The binder covers a mostly helical surface of an HK97 gp10 family phage protein from Eubacteriales, where nonpolar side chains lie among charged ones. It is a nanobody, and it meets this surface with both its framework and its loops, CDR1, CDR2 and CDR3. All structures and outcomes here are computed, so experiments might tell a different story.

Target sequence: MPYKSNLNNVLSALEKAKKDALTTIGAFVKAEAQLRAPVGKKEDGDIDPGRLRRNIDFKVHDDNNGVDVGATNAVVNKKREPYAAWVEKGTSKMPAQPFLEPSVMDNLGKIEEIAGQKIKVNMGGK

Starting nanobody: QVQLQESGGGLVQAGGSLRLSCAASGSITNIIAMGWYRQAPGKQREFVAISYGPIRLYAGSVKGRFTISRDNAKNTVYLQMNSLEPEDTAVYYCNVLWEQELYWGQGTQVTVSA

Folding the sequences together gives this model.
Amino acid sequence: MPYKSNLNNVLSALEKAKKDALTTIGAFVKAEAQLRAPVGKKEDGDIDPGRLRRNIDFKVHDDNNGVDVGATNAVVNKKREPYAAWVEKGTSKMPAQPFLEPSVMDNLGKIEEIAGQKIKVNMGGK
Amino acid sequence: QVQLQESGGGLVQAGGSLRLSCAASGSITNIIAMGWYRQAPGKQREFVAISYGPIRLYAGSVKGRFTISRDNAKNTVYLQMNSLEPEDTAVYYCNVLWEQELYWGQGTQVTVSA
Repeated sequence: MPYKSNLNNVLSALEKAKKDALTTIGAFVKAEAQLRAPVGKKEDGDIDPGRLRRNIDFKVHDDNNGVDVGATNAVVNKKREPYAAWVEKGTSKMPAQPFLEPSVMDNLGKIEEIAGQKIKVNMGGK
Repeated sequence: QVQLQESGGGLVQAGGSLRLSCAASGSITNIIAMGWYRQAPGKQREFVAISYGPIRLYAGSVKGRFTISRDNAKNTVYLQMNSLEPEDTAVYYCNVLWEQELYWGQGTQVTVSA
């Protein structure tokens, strides 16, 4: 009885610690990305300056094995255009202004200290 | 709802020290992480330090001079700033990670005169 109870308590504590680490990583990367995100100007045709910055968020995966950081397309414009990807990677008409990749890669050491391990970074969209 | 109150800013001569405090109010427990950012005039806000569990991380420009600490019973984070330089002049903001949300303070001014 006590040994089984102690094992379950340890497993639950480990799962909480992992979620707290992933949440901390997500929040840290979100804050860094918001600082780097460009803010458009109304005189340049941007009808909602700061929208990109406001839509950066994170989500710990439901399986508690990773965290996503990105910008939601639902509030970029009515056409749901991939504005965040255009800003990050640039287009034929607009130079790249990376905000997500540097937030991770410039801080990888700190992120790995929070995680207690090396991490895999995926910058591709889904 | 979390409210943050920074204090301890002010004017100090180069080489001096200040201790910033940031208390989180409300009936909150289990704050995951607490930290400090700063924004100098004409510059973007930048990371200064974070306290997460036993982990304390610092920006390279302040490592060895600044020390972050927490008092979990008071939901308060501190930033001990030693060997201050004019380049440390900025508004210092605390932040708190609670229930997967970041909360920010309004900031406290630190001015370091040459």

Numbering runs sequentially along each chain, without an antibody scheme. Initially, the binder's Tyr37, Arg45 and Phe47 cover the target's Phe28, Glu32, Leu35 and Lys110. CDR1 and CDR3 meet around target Thr23, while CDR2 reaches from target Asp20 to Ile114. Every mutation is in the binder, and each candidate is built on and compared with the best design so far.

## Candidate 1

Problem: What follows from mutating glycine 53 to glutamine in CDR2?

Solution: Predicted binding diminishes sharply. Gly53 has no stable target contact, yet with glutamine the binder cannot be placed reliably. The contacts do not explain this.

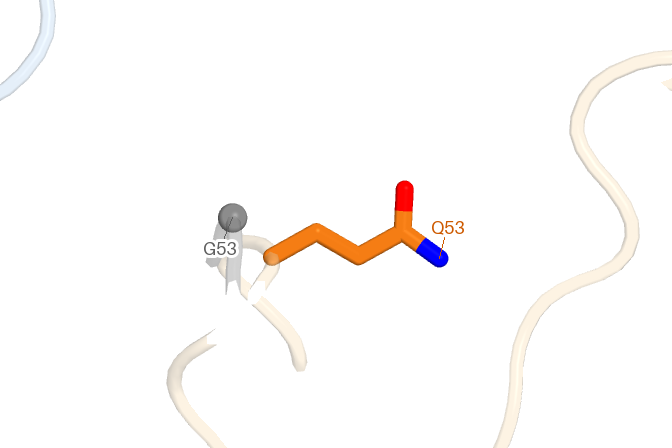
Glycine 53 to glutamine, overlaid on the earlier pose, with old in gray and new in orange; target residues, blue in close-ups, are too distant to appear. Here and below, any dashes link polar atoms that lie close in one sampled model; some don't hold up in repeat predictions, and the text doesn't count them.

## Candidate 2

Problem: How does the binder fare with isoleucine 32 to valine in CDR1, plus leucine 97 to valine and leucine 102 to proline in CDR3?

Solution: The trio is predicted to diminish binding greatly. The original side chains together cover target Asp20, Thr23, Thr24 and Ala27, and no dependable pose remains. Shorter reach or proline's constrained backbone could be responsible.

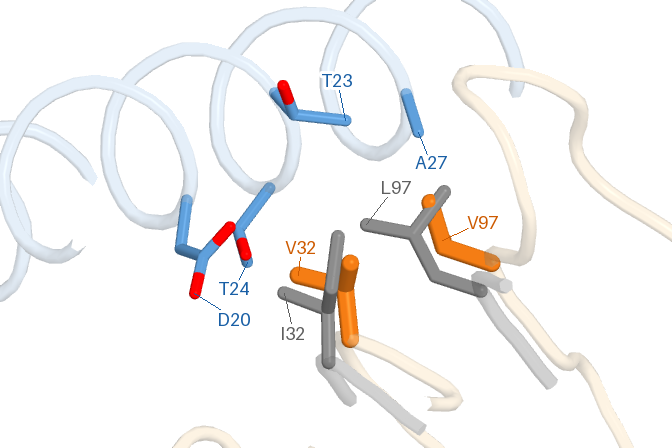
Leucine 97 to valine and isoleucine 32 to valine, with target Asp20, Thr23, Thr24 and Ala27.

## Candidate 3

Problem: What does proline 54 to threonine do in CDR2?

Solution: It is predicted to boost binding and is carried forward. Neither residue touches the target consistently, so the benefit may be indirect, perhaps from freeing the loop's backbone.

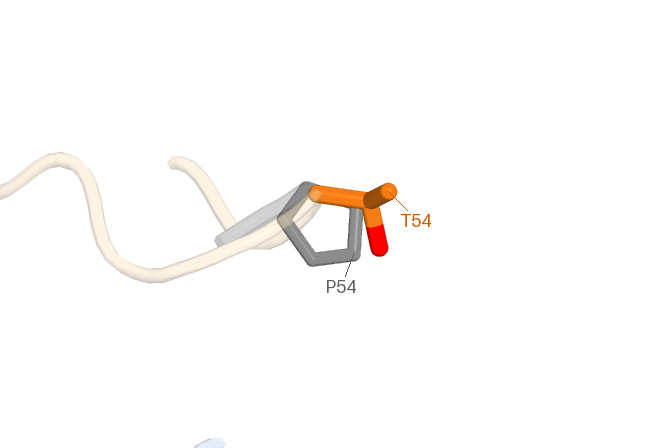
Proline 54 to threonine, with no target residue close enough to draw.

## Candidate 4

Problem: What comes of pairing isoleucine 50 to leucine in CDR2 with glutamate 101 to aspartate in CDR3?

Solution: Predicted binding gets a boost, and both mutations stay. Ile50 grazes target Thr24, whereas leucine also brushes Ile114. Position 101 has no lasting contact either way, but the binder's Ile55 gains packing against target Glu113. CDR2 may fit more closely, though neither mutation can be credited alone.

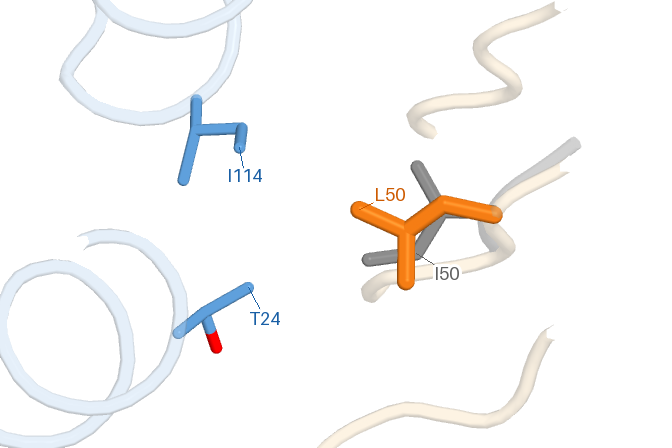
Isoleucine 50 to leucine, beside target Thr24 and Ile114.

## Candidate 5

Problem: What is the effect of alanine 33 to leucine in CDR1 with leucine 57 to tryptophan in CDR2?

Solution: Binding is predicted to diminish steeply. Ala33 skims target Thr24, and Leu57 rests against target Lys110, Glu113 and Ile114. The candidate has no convincing pose, possibly because one or both larger side chains crowd the interface.

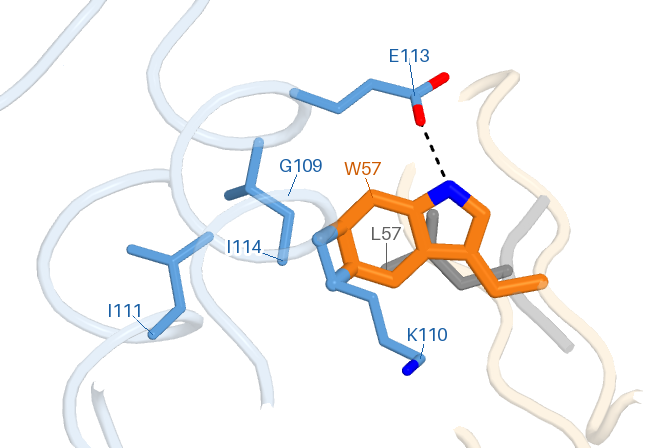
Leucine 57 to tryptophan, with target residues including Lys110, Glu113 and Ile114.

## Candidate 6

Problem: What if glycine 53 to glutamine comes with isoleucine 55 to valine, also in CDR2?

Solution: Predicted binding is essentially unchanged, and neither is kept. Valine holds on to target Glu113 but loses Ile114, while position 53 still lacks a regular partner. Glutamine is tolerated here, so its earlier cost seems to depend on the surrounding sequence.

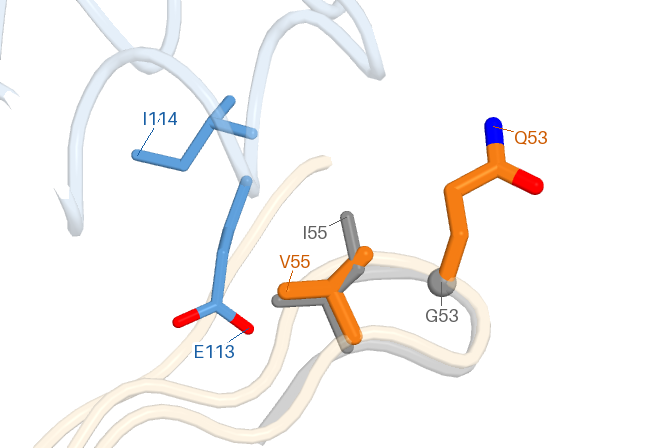
Isoleucine 55 to valine and glycine 53 to glutamine, with target Glu113 and Ile114.

## Candidate 7

Problem: How do leucine 57 to tyrosine and leucine 102 to phenylalanine fare together?

Solution: They are predicted to diminish binding severely. Leu57 lies against target Lys110, Glu113 and Ile114, and Leu102 against target Ala27. With the aromatic pair, placement becomes uncertain; rigid rings may fit poorly at either site.

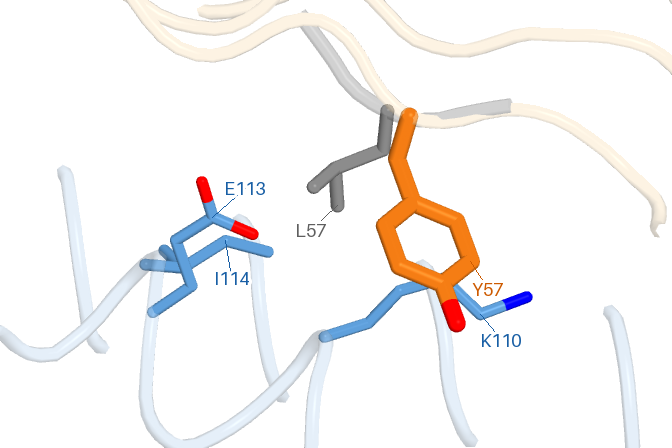
Leucine 57 to tyrosine, near target Lys110, Glu113 and Ile114.

## Candidate 8

Problem: What results from leucine 50 to serine and isoleucine 55 to asparagine, plus glutamine 100 to leucine in CDR3?

Solution: Modelled binding diminishes greatly. Beforehand, the CDR2 pair touches target Thr24, Glu113 and Ile114, and Gln100 meets target Thr23; afterwards no pose is trustworthy. Losing nonpolar surface in CDR2 is a plausible cause, though Leu100 may contribute.

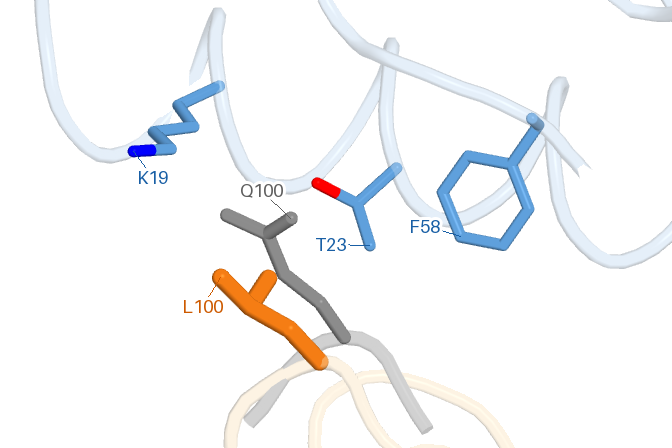
Glutamine 100 to leucine, overlaid on the earlier pose, with target Lys19, Thr23 and Phe58.

## Candidate 9

Problem: What does leucine 57 to glutamate do alone?

Solution: It is predicted to diminish binding heavily. Leucine's packing against target Lys110, Glu113 and Ile114 gives way to an unresolved pose. Glutamate could pair with the lysine, but its charge probably suits neither the acidic Glu113 nor the nonpolar Ile114.

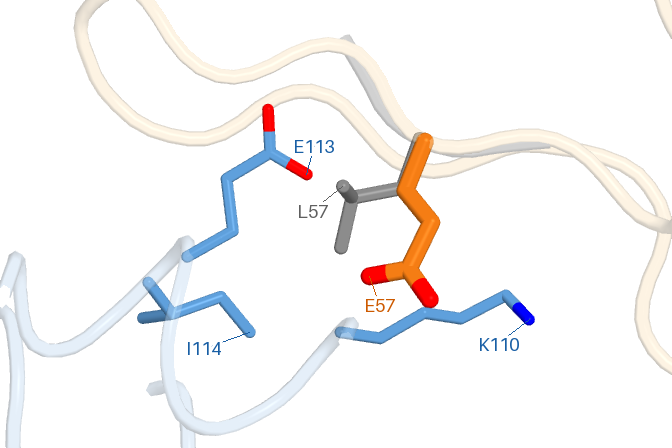
Leucine 57 to glutamate, overlaid on the earlier pose, with target Lys110, Glu113 and Ile114.

## Candidate 10

Problem: What happens with isoleucine 32 to aspartate, leucine 50 to isoleucine and leucine 57 to valine?

Solution: The combination is predicted to boost binding and is carried forward. The pose shifts. Position 32 lets go of target Asp20, the restored Ile50 settles against target Thr24 and Phe28, and Val57 keeps target Glu113 and Ile114 while leaving Lys110.

Elsewhere, the binder's Tyr37 gains target Ala31, and Ile55 gains target Asp20. Tyr52 moves onto target Thr23, giving up Thr24 and Ala21, including a hydrogen bond to the latter's backbone. Firmer nonpolar packing may outweigh these losses, but no single mutation is isolated.

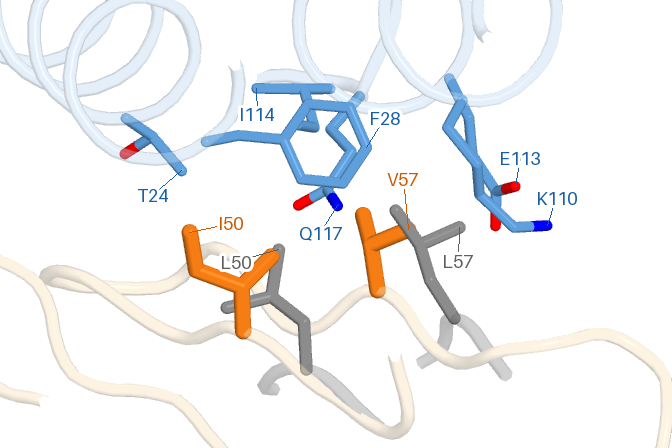
Leucine 57 to valine and leucine 50 to isoleucine, with target residues including Thr24, Phe28, Glu113 and Ile114.

## Candidate 11

Problem: How does CDR2 respond to tyrosine 52 to phenylalanine with isoleucine 55 to leucine?

Solution: Predicted binding diminishes markedly. Phe52 retains target Asp20 and Thr23 and adds Thr24. However, where Ile55 spans target Asp20, Ala21, Thr24 and Ile114, leucine reaches only Ala21, and the binder's Ile50 loses target Phe28. Even conservative mutations can apparently loosen this loop's fit.

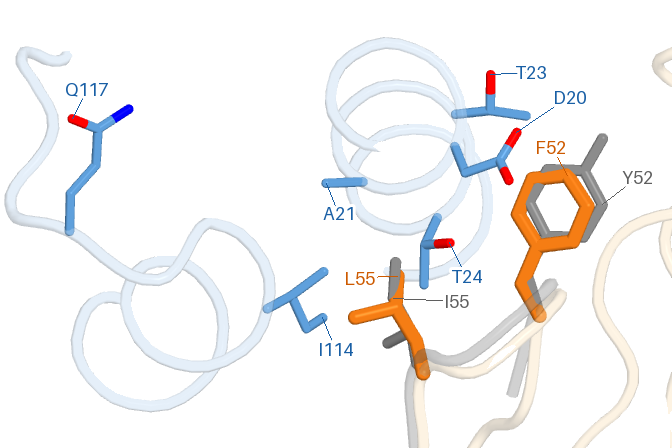
Isoleucine 55 to leucine and tyrosine 52 to phenylalanine, with target residues including Asp20, Ala21, Thr23 and Thr24.

## Candidate 12

Problem: What follows from arginine 56 to serine in CDR2?

Solution: Binding is expected to diminish greatly. Arg56 has no persistent target contact, yet serine leaves the binder's placement in doubt. The contacts offer no explanation.

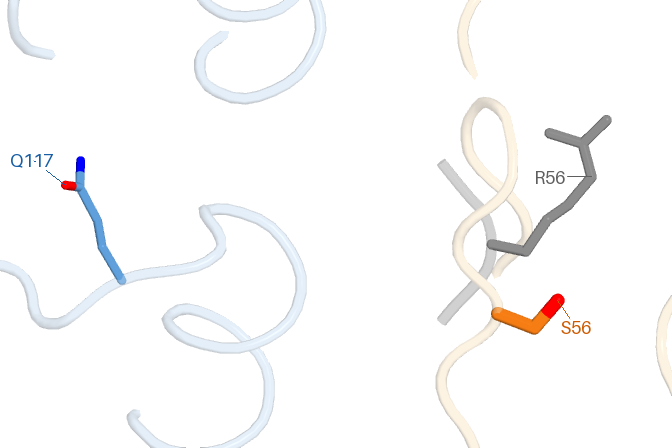
Arginine 56 to serine, near target Gln117.

## Candidate 13

Problem: What comes of tyrosine 52 to arginine with isoleucine 55 to histidine?

Solution: Together they are predicted to diminish binding sharply. The original pair covers target Asp20, Ala21, Thr23, Thr24 and Ile114, and the new pair yields no credible pose. Any attraction between arginine and Asp20 seemingly cannot replace that packing.

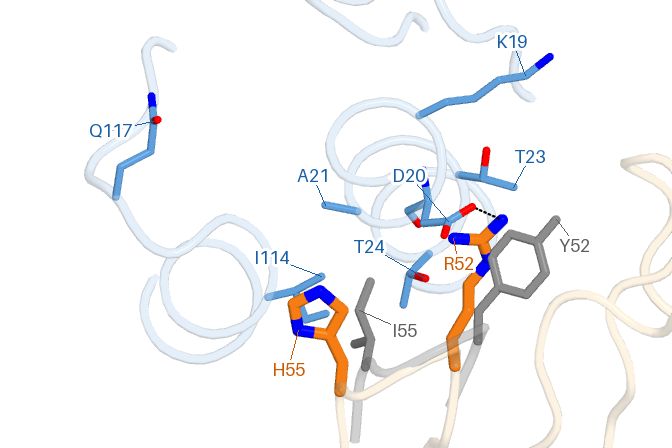
Tyrosine 52 to arginine and isoleucine 55 to histidine, with target residues including Asp20, Thr23 and Ile114.

## Candidate 14

Problem: How do isoleucine 55 to proline and valine 57 to threonine affect the design?

Solution: Computed binding diminishes steeply. Both original residues lean on target Ile114, and without them no clear pose emerges. Proline may distort the loop, while threonine, though shaped like valine, brings a hydroxyl to a nonpolar contact.

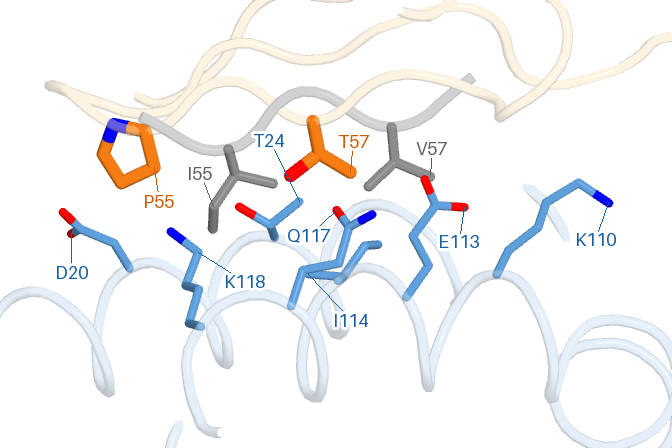
Isoleucine 55 to proline and valine 57 to threonine, with target residues including Thr24, Glu113 and Ile114.

## Candidate 15

Problem: What about isoleucine 50 to threonine with tyrosine 58 to arginine, both in CDR2?

Solution: This pair is predicted to diminish binding severely. Ile50 sits against target Thr24 and Phe28, and Tyr58's backbone hydrogen-bonds to target Lys110. The candidate cannot be positioned with confidence, perhaps because position 50 becomes polar or arginine repels the lysine.

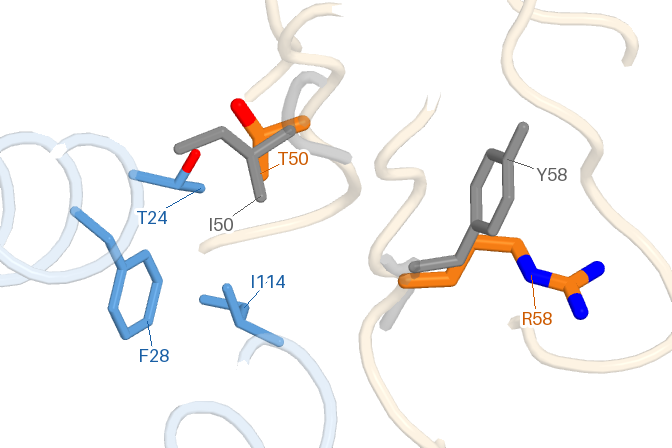
Isoleucine 50 to threonine and tyrosine 58 to arginine, with target Thr24, Phe28 and Ile114.

## Candidate 16

Problem: What does arginine 56 to glutamate do?

Solution: Predicted binding stays about level, and arginine remains. Neither side chain engages the target steadily. Since reversing the charge is tolerated, serine's earlier cost is unlikely to reflect the loss of positive charge.

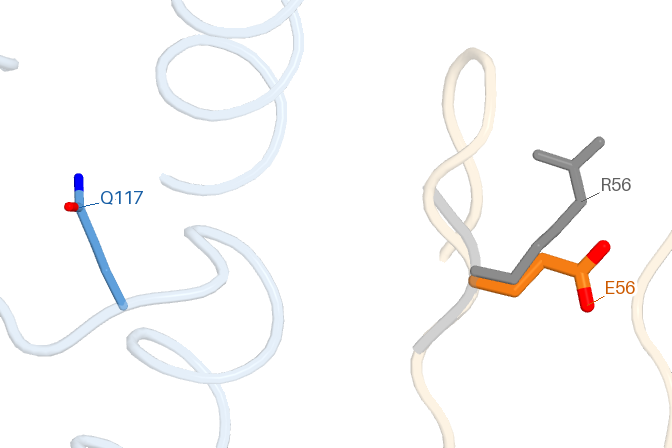
Arginine 56 to glutamate, near target Gln117.

## Candidate 17

Problem: What if tyrosine 52 to phenylalanine accompanies isoleucine 55 to aspartate?

Solution: Binding is predicted to diminish greatly. Position 52 moves from target Asp20 and Thr23 to Ala21, Thr24 and Ile114, while Asp55 disengages, possibly repelled by target Asp20. The binder's Leu97 gains target Thr23, but Tyr37, Ile50 and Tyr58 lose their respective contacts with target Ala31, Phe28 and Lys110.

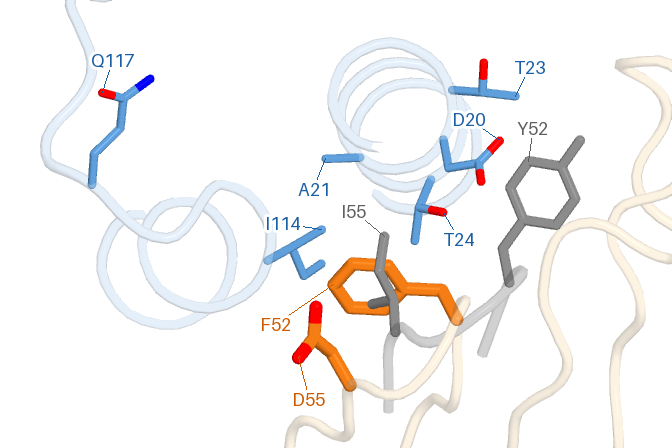
Tyrosine 52 to phenylalanine and isoleucine 55 to aspartate, with target residues including Asp20, Ala21, Thr24 and Ile114.

## Candidate 18

Problem: How does isoleucine 50 to serine fare alone?

Solution: Predicted binding diminishes drastically. Isoleucine bridges target Thr24 and Phe28, whereas serine gives no reliable pose. A small, polar side chain probably cannot fill that space.

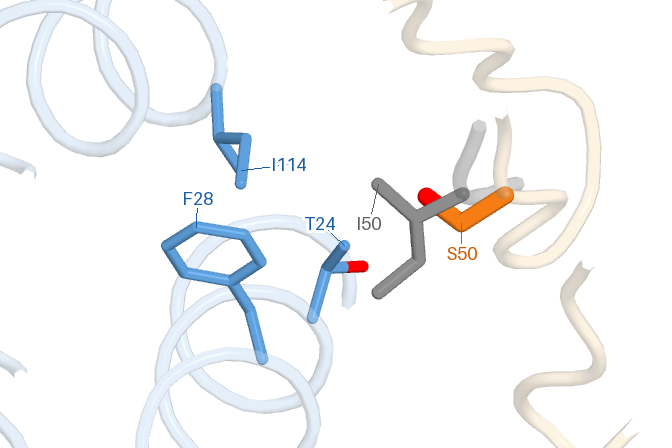
Isoleucine 50 to serine, overlaid on the earlier pose, with target Thr24, Phe28 and Ile114.

## What the target wants

Candidate 10 is the best overall, with predicted binding far above the start and a moderately confident modelled interface. It carries isoleucine 32 to aspartate, proline 54 to threonine, leucine 57 to valine and glutamate 101 to aspartate.

Final sequence: QVQLQESGGGLVQAGGSLRLSCAASGSITNIDAMGWYRQAPGKQREFVAISYGTIRVYAGSVKGRFTISRDNAKNTVYLQMNSLEPEDTAVYYCNVLWEQDLYWGQGTQVTVSA

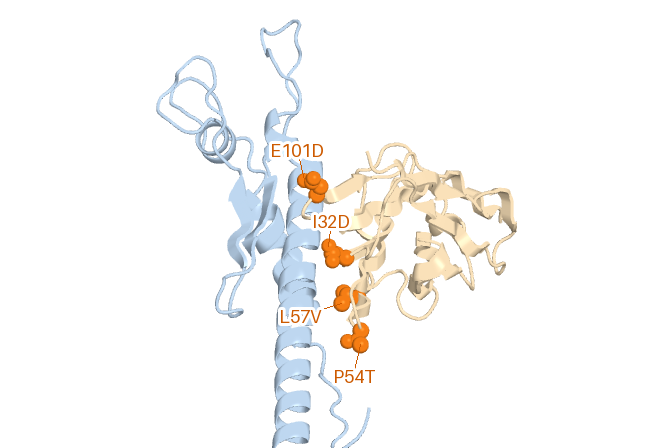
The whole final complex, with the target pale blue, the binder pale orange and side chains that differ from the start as orange spheres.

The predictions favor branched, nonpolar side chains in CDR2: Ile50 on target Thr24 and Phe28, Ile55 spanning target Asp20, Ala21, Thr24 and Ile114, and Val57 on target Glu113 and Ile114. Beside them, Tyr52 covers target Asp20 and Thr23, and threonine is preferred to proline at binder position 54.

The framework, never varied here, supplies aromatic packing. Its Tyr37, Phe47 and Trp104 cover target Phe28, Ala31 and Leu35, with hydrogen bonds to Glu32 and Gln34, and its Lys63 forms a salt bridge with target Glu113. In CDR3, Leu97 and Leu102 cover target Ala27, Lys30, Ala31 and Phe58, while Gln100 hydrogen-bonds to target Lys30, Asp57 and Phe58.

The predictions most clearly disfavor serine at binder positions 50 and 56 and glutamate at 57. Combined mutations also suggest avoiding aromatic rings at 57 and polar residues or proline at 55. Above all, they favor a closely fitting, nonpolar CDR2 surface against the target's Thr24, Phe28 and Ile114.